# Reshaping a nanobody against a Bacteroides toxin

The starting design is a 119-residue nanobody with no clearly defined position on its target, a type II toxin-antitoxin system RelE/ParE family toxin from Bacteroides. Every structure here is modeled, so each effect on binding is a prediction rather than a measurement.

Target sequence: MDALKVKWNKSAFRLFVQIVNWYSCNVGQKAAINVTQDFFNAIHHISLHPAIGMFDKKRSTSTKIYRSFLIHPKYRLIYRQTKTTIRIVDIVCNQMNPSL

Starting nanobody: QVQLQESGGGLVQPGGSLRLSCAASGFTISDLILYWVRQAPEKGLEWVSTIIVPVNITYYKDSVKGRFTVSRDNAKNTLYLQMNSLKPEDAAQYYCARGEYFDFNYDYRGQGTQVTVSS

Predicted structure:
């Protein structure tokens, strides 16, 4: 009731499926389940707290505000908020790792 | 044109087994997320399980984990729920539901199939 509905762009959902499939094939089923849970947990947090993600200056315009949310050190969900929904528009790999 | 049709319900004794089917028409299940949900007379809709069909990854409500198994047959465009070790609390109208992962609602479901567990 208090969480916004979340809507995937089709391309973003296909990327999510590709990521999960890669873990299933190359690491193992448990890893695929864990990464799926990480994505689900992130989406749930965003649905409750839409402003939690970092402002994405490069994507944002005067009429559409995009944010990114870090999932696992490697991935970021790119999303925007409408009045009633969170729209997941992309998943990107985090290439900058300040830990080394 | 888009339809989900559940079947396979019935009367079973406690400890018994049933296999529910959910036939989809008007769309292809192979690249979707699908759910099993149920509704007992006094309760609202209760989530039972999720399958991410493209990768065959499944999640279960804790109370059914180890007893229920979701599977699918992409060639028949059909989702299954194998229910073992059935308990009286599992008695409900069972629905399969289609929903994109972008909401936690069950936006589209069939008319359901009744499971009755009587001692």
């Amino acid at each position: 009731m208090d969480a916004l509905k979340v809507k995937w762009n089709k391309s973003a959902f296909r990327l999510f499926v590709q990521i999960v499939n890669w873990y299933s094939c190359n690491v193992g089923q448990k890893a695929a389940i864990n990464v799926t849970q990480d994505f689900f947990n992130a989406i749930h947090h965003i649905s409750l707290h839409p402003a939690i993600g970092m402002f994405d200056k490069k994507r944002s315009t005067s009429t559409k505000i995009y944010r990114s949310f870090l999932i696992h050190p490697k991935y970021r969900l790119i999303y925007r908020q409408t009045k009633t929904t969170i729209r997941i528009v992309d998943i990107v790999c985090n290439q900058m790792n300040p830990s080394l | 044109q888009v339809q989900l049709q559940e079947s396979g319900g019935g009367l079973v004794q406690p400890g018994g087994s049933l296999r529910l089917s959910c036939a989809a028409s008007g769309f292809t299940i192979s690249d979707l997320i699908l759910y099993w949900v149920r509704q007992a007379p006094e309760k609202g809709l209760e989530w039972v399980s999720t399958i991410i069909v493209p990768v065959n990854i499944t999640y279960y409500k804790d109370s059914v984990k180890g007893r229920f198994t979701v599977s699918r047959d992409n060639a028949k465009n059909t989702l299954y729920l194998q229910m073992n070790s059935l308990k009286p609390e599992d008695a409900a109208q069972y629905y399969c539901a289609r929903g994109e992962y972008f909401d936690f609602n069950y936006d589209y479901r069939g008319q359901g199939t009744q499971v009755t567990v009587s001692s």

Residues are numbered sequentially along each chain, not by an antibody scheme. Each mutant is made from the best design so far, called the template, and all changes are in the nanobody.

## CDR3 and the neighboring CDR2

One would expect the P54F/Y101M mutant to bind the target more weakly than the starting design. It puts an aromatic ring in place of a rigid CDR2 proline and trades a CDR3 tyrosine for flexible methionine. Neither design settles into a reliable pose, so contacts cannot explain the loss.

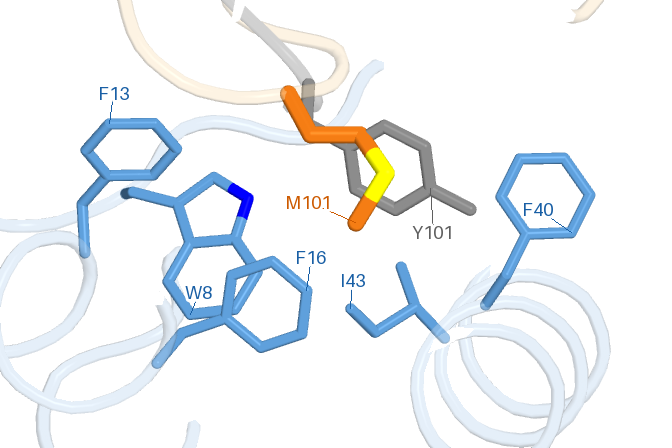
Y101M near target W8, F13 and F40, with the old side chain in gray, the new one in orange and target residues in blue. These views use one predicted model apiece and draw its polar contacts as dashes; only those that persist from model to model count as bonds in the text.

Swapped into the template, E100W/Y101M impairs predicted binding. CDR3 gives up a negative charge for a bulky tryptophan, and the nanobody's placement stays uncertain. Y101M is shared with the previous mutant, but its own effect is not isolated.

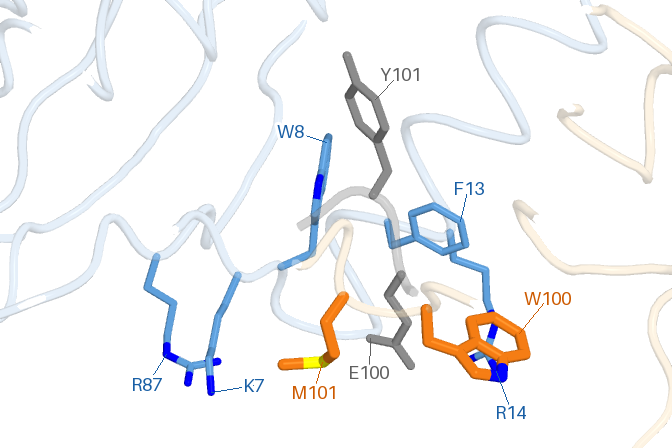
E100W/Y101M with the two binders overlaid, near target K7, W8 and F13.

Modeled binding after V55Q/Y101F deteriorates. A small hydrophobic CDR2 residue becomes polar, while position 101 keeps its ring and loses its hydroxyl. There is again no dependable interface to interpret.

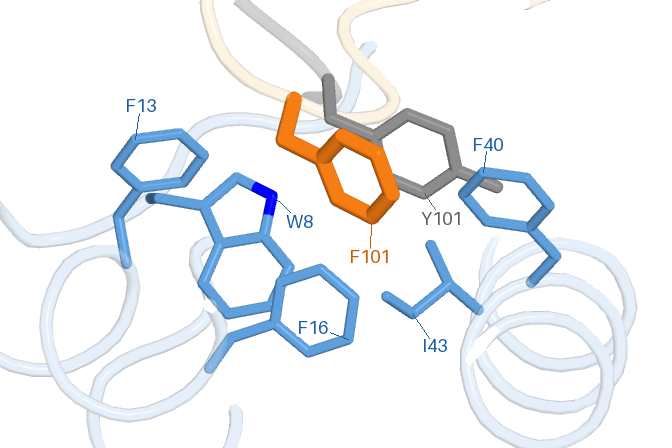
Y101F alongside target W8, F13, F16 and F40.

Swap in I52L/P54D and the nanobody ends up a weaker predicted binder. Both changes lie in CDR2, one moving a side-chain branch and the other adding a negative charge. With the pose unresolved, the cause is unclear, and the starting design remains the template.

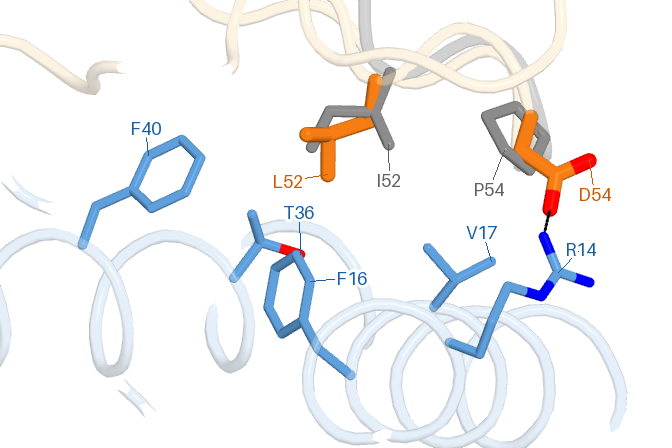
I52L/P54D with target F16, V17, T36 and F40.

## CDR1, CDR2 and the target's helices

What I33L/P54A does to predicted binding, relative to the template, is improve it. The nanobody now takes up a defined position, with L33 in CDR1 resting against target F13 and A54 in CDR2 just grazing target V17.

Leucine branches farther from the backbone than isoleucine, which may help it meet the aromatic ring, and removing proline may let CDR2 relax. Either could be responsible, and both enter the template.

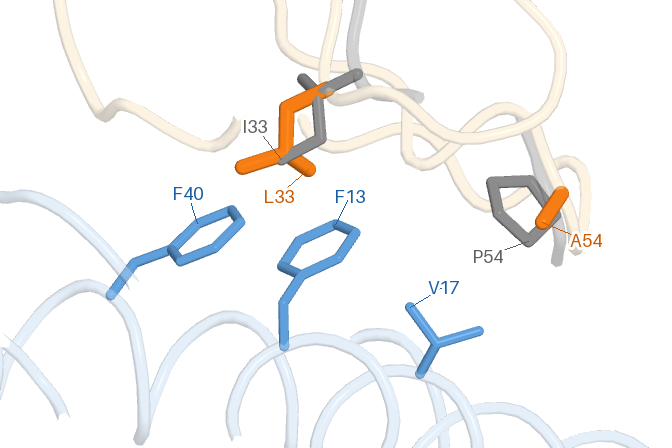
I33L/P54A beside target F13, V17 and F40.

One would expect the S30T/Y59F mutant to bind more tightly than this new template. Position 30 in CDR1 makes no lasting contact as serine or threonine. In CDR2, Y59 lies against target Q37 and F40 and hydrogen-bonds to Q37. F59 gives up that bond but extends its packing to target I33 and T36, while the nanobody's V55 picks up target V20.

This helical patch seems to value broad nonpolar contact over the hydrogen bond, although an indirect contribution from S30T is possible. Both changes carry forward.

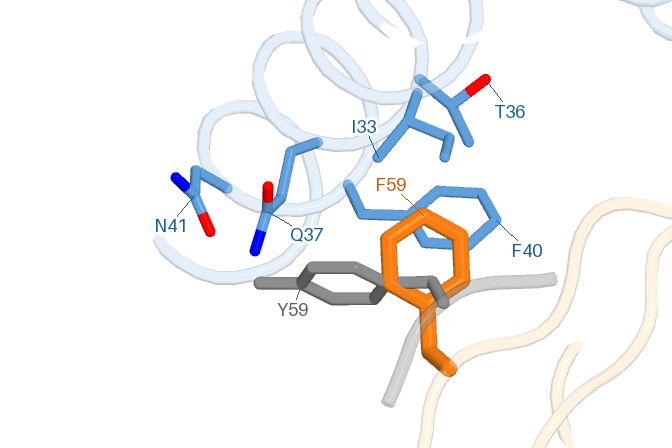
Y59F among target I33, T36, Q37 and F40.

## Side chains across the three loops

Introduced into the template, I57Q/F102P/Y106F severely impairs computed binding. In the template, I57 of CDR2 sits against target A32 and I33, F102 of CDR3 meets target W8, K10 and F13, and the nanobody's Y106 has no consistent partner. The mutant has no reliable pose. Replacing hydrophobic side chains at the interface is a plausible cause, but the individual effects cannot be separated.

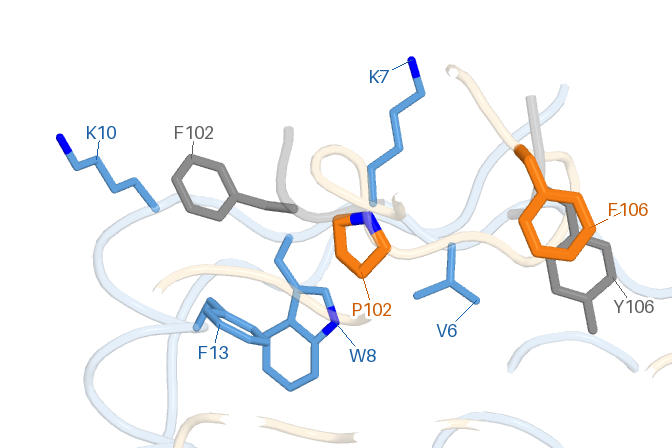
F102P/Y106F overlaid on the template's pose, near target W8, K10 and F13.

Predicted binding after L33F/I57Q deteriorates sharply. The template's L33 now touches target F13 and F40, where a larger ring may not fit. Glutamine at 57 would bring a polar amide to nonpolar target A32 and I33. Either mismatch could explain why the nanobody can no longer be placed with confidence.

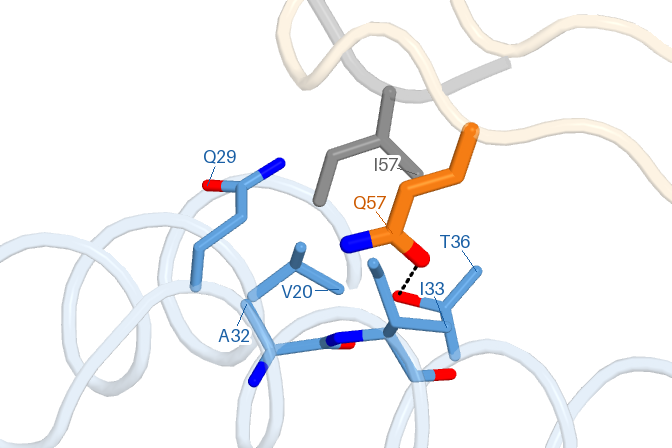
I57Q near target V20, A32 and I33.

Swap in L33F/I57Q/F102P and the nanobody ends up a far weaker predicted binder than the template. Adding proline to the previous pair also removes the ring that meets target W8, K10 and F13, and it does not restore a defined pose.

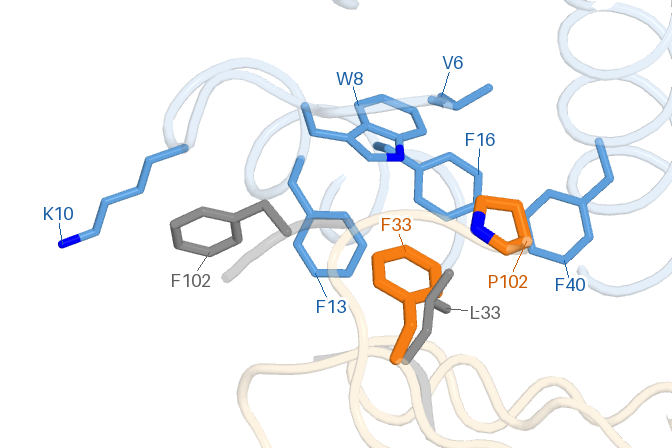
L33F/F102P overlaid on the template's pose, with target W8, F13 and F40.

What L33W/F59N/D107K does to modeled binding is reduce it greatly. Tryptophan is much bulkier than the leucine beside target F13 and F40, and asparagine offers little of the surface that F59 lays along the helix. In CDR3, D107K turns the salt-bridge partner of target K5 into a like charge. Any of these could account for the loss of a clear pose.

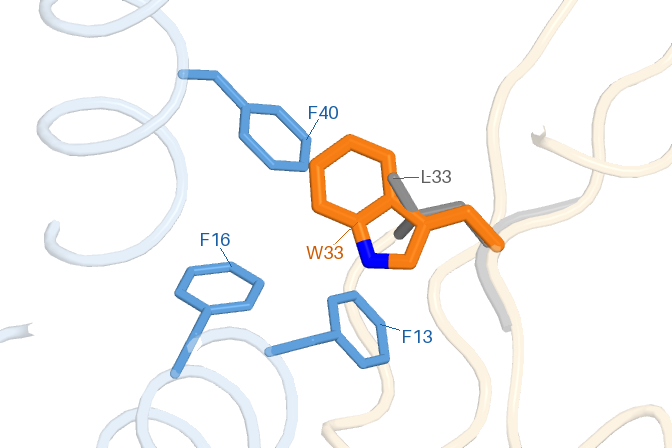
L33W overlaid on the template's pose, beside target F13, F16 and F40.

One would expect the I57Q/N105D mutant to bind far more weakly than the template. N105 in CDR3 has no persistent target contact, whereas I57 covers target A32 and I33, and the mutant's placement is uncertain. I57Q is now a recurring suspect, though it has always come with other changes.

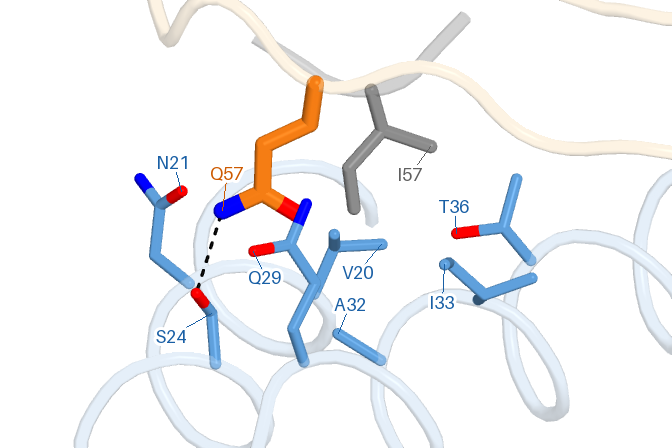
I57Q with target V20, Q29, A32, I33 and T36.

Built into the template, L33R/T50E/I57L strongly impairs predicted binding. Arginine replaces the leucine against target F13 and F40, and glutamate replaces a CDR2 threonine that only brushes F40. Burying charges beside these rings is probably costly, and even the mild I57L alters the shape offered to target A32 and I33. No trustworthy pose emerges, and the template is still I33L/P54A plus S30T/Y59F.

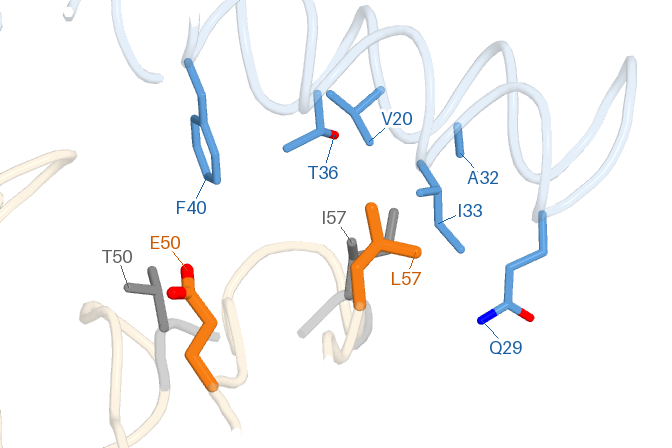
T50E/I57L near target A32, I33 and F40.

## CDR3 between strand and helix

Computed binding after Y101G/F102P/N105D improves greatly. The pose shifts, and position 102 changes partners: where phenylalanine meets target W8, K10 and F13, proline nestles against the helix at F40, I43 and H44. Nanobody positions 101 and 105, previously without stable contacts, now reach a target strand. G101 lightly touches target V6, while D105 lies against target K5 and hydrogen-bonds to the V6 backbone.

Elsewhere, the nanobody's A54 and V55 gain packing with target V17, and its E100 with target K7. In exchange, I52 leaves target F16, V55 leaves target N21 and D103 leaves target K7.

Flexible glycine beside rigid proline may let CDR3 turn so that it reaches both strand and helix. F102P and N105D each appeared earlier in much weaker predicted binders, but always with I57Q and without Y101G, so a poor combination need not condemn its members. All three changes join the template.

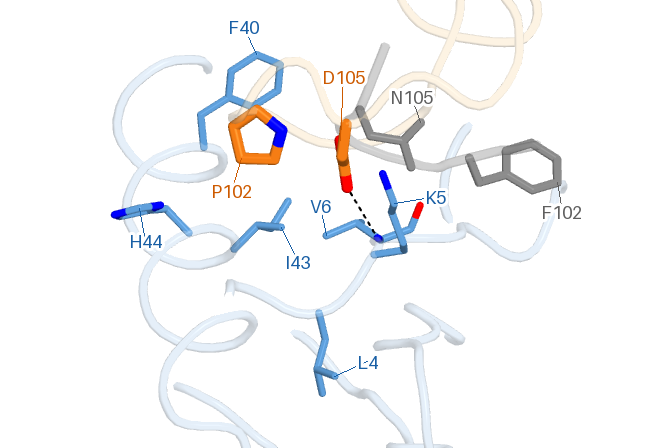
F102P/N105D with the two binders overlaid, near target K5, V6, F40, I43 and H44.

Swap in D103T/D105Y and the nanobody ends up a much weaker predicted binder. Its D103 packs against and hydrogen-bonds to target H44, which threonine hardly reaches. Tyrosine at 105 still leans on target K5 but loses the bond to the V6 backbone.

The salt bridge from D107 to target K7 also disappears, as does V55's contact with target V17, and renewed packing on target F16 and N21 does not compensate. The short aspartates appear to supply polar contacts that these replacements cannot, so both stay.

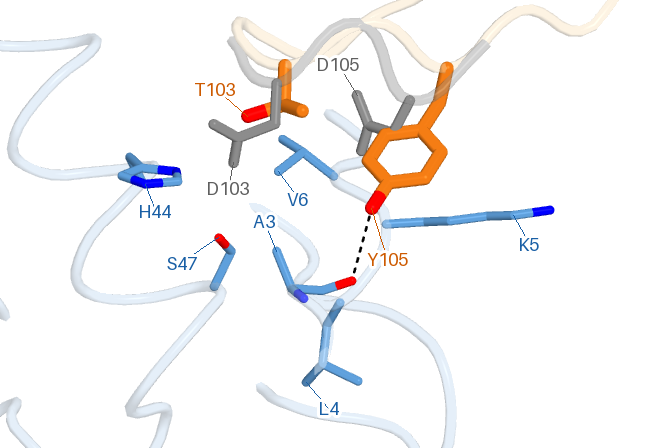
D103T/D105Y alongside target K5, V6 and H44.

What L33I/E100H/P102K does to expected binding is reduce it steeply. The template's E100 forms a salt bridge with target K7 and hydrogen-bonds with target W8. Histidine keeps the packing on K7 and the bond from its own backbone, but loses the salt bridge and the bond to W8's backbone. Lysine at 102 retains target F40 while letting go of I43 and H44.

The pose shifts, D103 loses its bond to target H44, and A54 and V55 part from target V17. Isoleucine at 33 adds target F13 and I52 regains target F16, but the losses seem to outweigh this extra packing. The template stands.

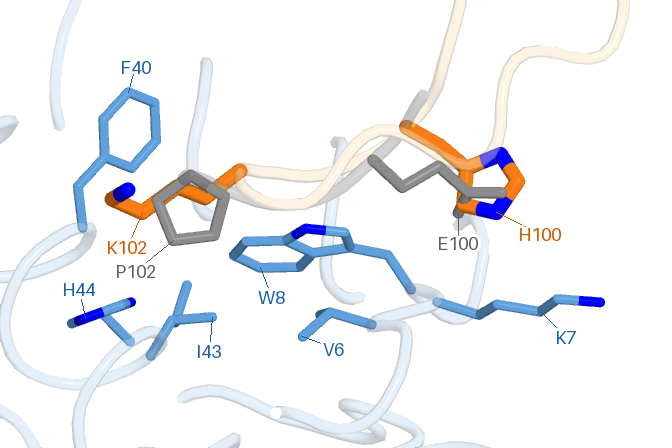
E100H/P102K among target K7, W8, F40, I43 and H44.

## CDR1 and the aromatic patch

One would expect the D31N/L33G mutant to bind far more weakly than the template. The nanobody's D31 only skims target K10 and F13, while L33 rests on target F40. The mutant has no well-defined pose. Removing the leucine side chain, and perhaps loosening CDR1, seems the likelier cause, though the lost charge may also matter.

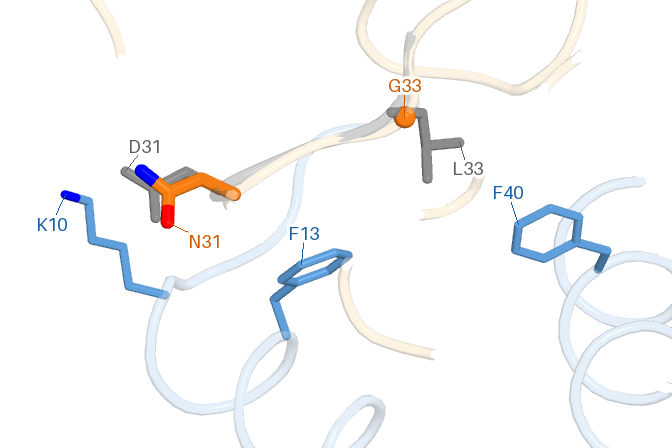
D31N/L33G overlaid on the template's pose, near target K10, F13 and F40.

## The whole interface

The best design overall is the template reached with Y101G/F102P/N105D, which also carries S30T/I33L/P54A/Y59F. It has a confidently modeled interface and is predicted to bind far better than the start.

Final nanobody: QVQLQESGGGLVQPGGSLRLSCAASGFTITDLLLYWVRQAPEKGLEWVSTIIVAVNITFYKDSVKGRFTVSRDNAKNTLYLQMNSLKPEDAAQYYCARGEGPDFDYDYRGQGTQVTVSS

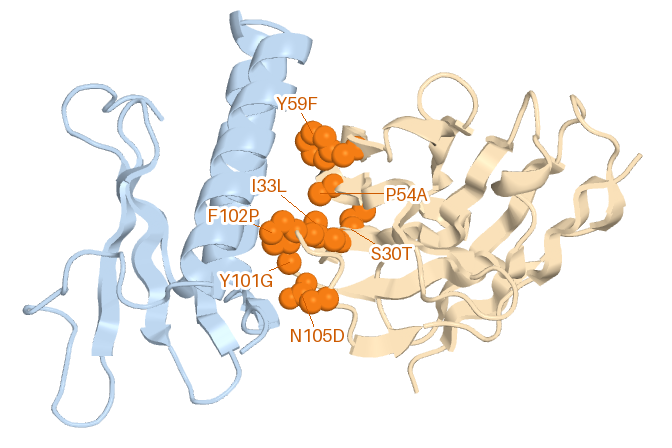
The final complex, with the target in pale blue, the nanobody in pale orange and side chains that differ from the start as orange spheres.

On the target's helices, the predictions favor hydrophobic side chains. Target F40 is the hub, met by the nanobody's L33, I52, F59 and P102, with F59 also covering target T36 and Q37. Small nonpolar A54 and V55 suit the patch at target V17 and V20, and I57 suits target A32 and I33.

In CDR3, they favor glycine and proline at 101 and 102, flanked by acidic residues. E100 and D107 pair with target K7, E100 and D105 hydrogen-bond to the target's strand backbone, and D103 engages target H44.

The changes to avoid, all judged in combinations, are aromatic bulk, positive charge or glycine at nanobody position 33, polar amides at 57 or 59, a charge at 50, and removal of the CDR3 acids. In these models, the target favors a binder that fits nonpolar side chains against its helices and brings an acidic loop to its lysine-bearing strand.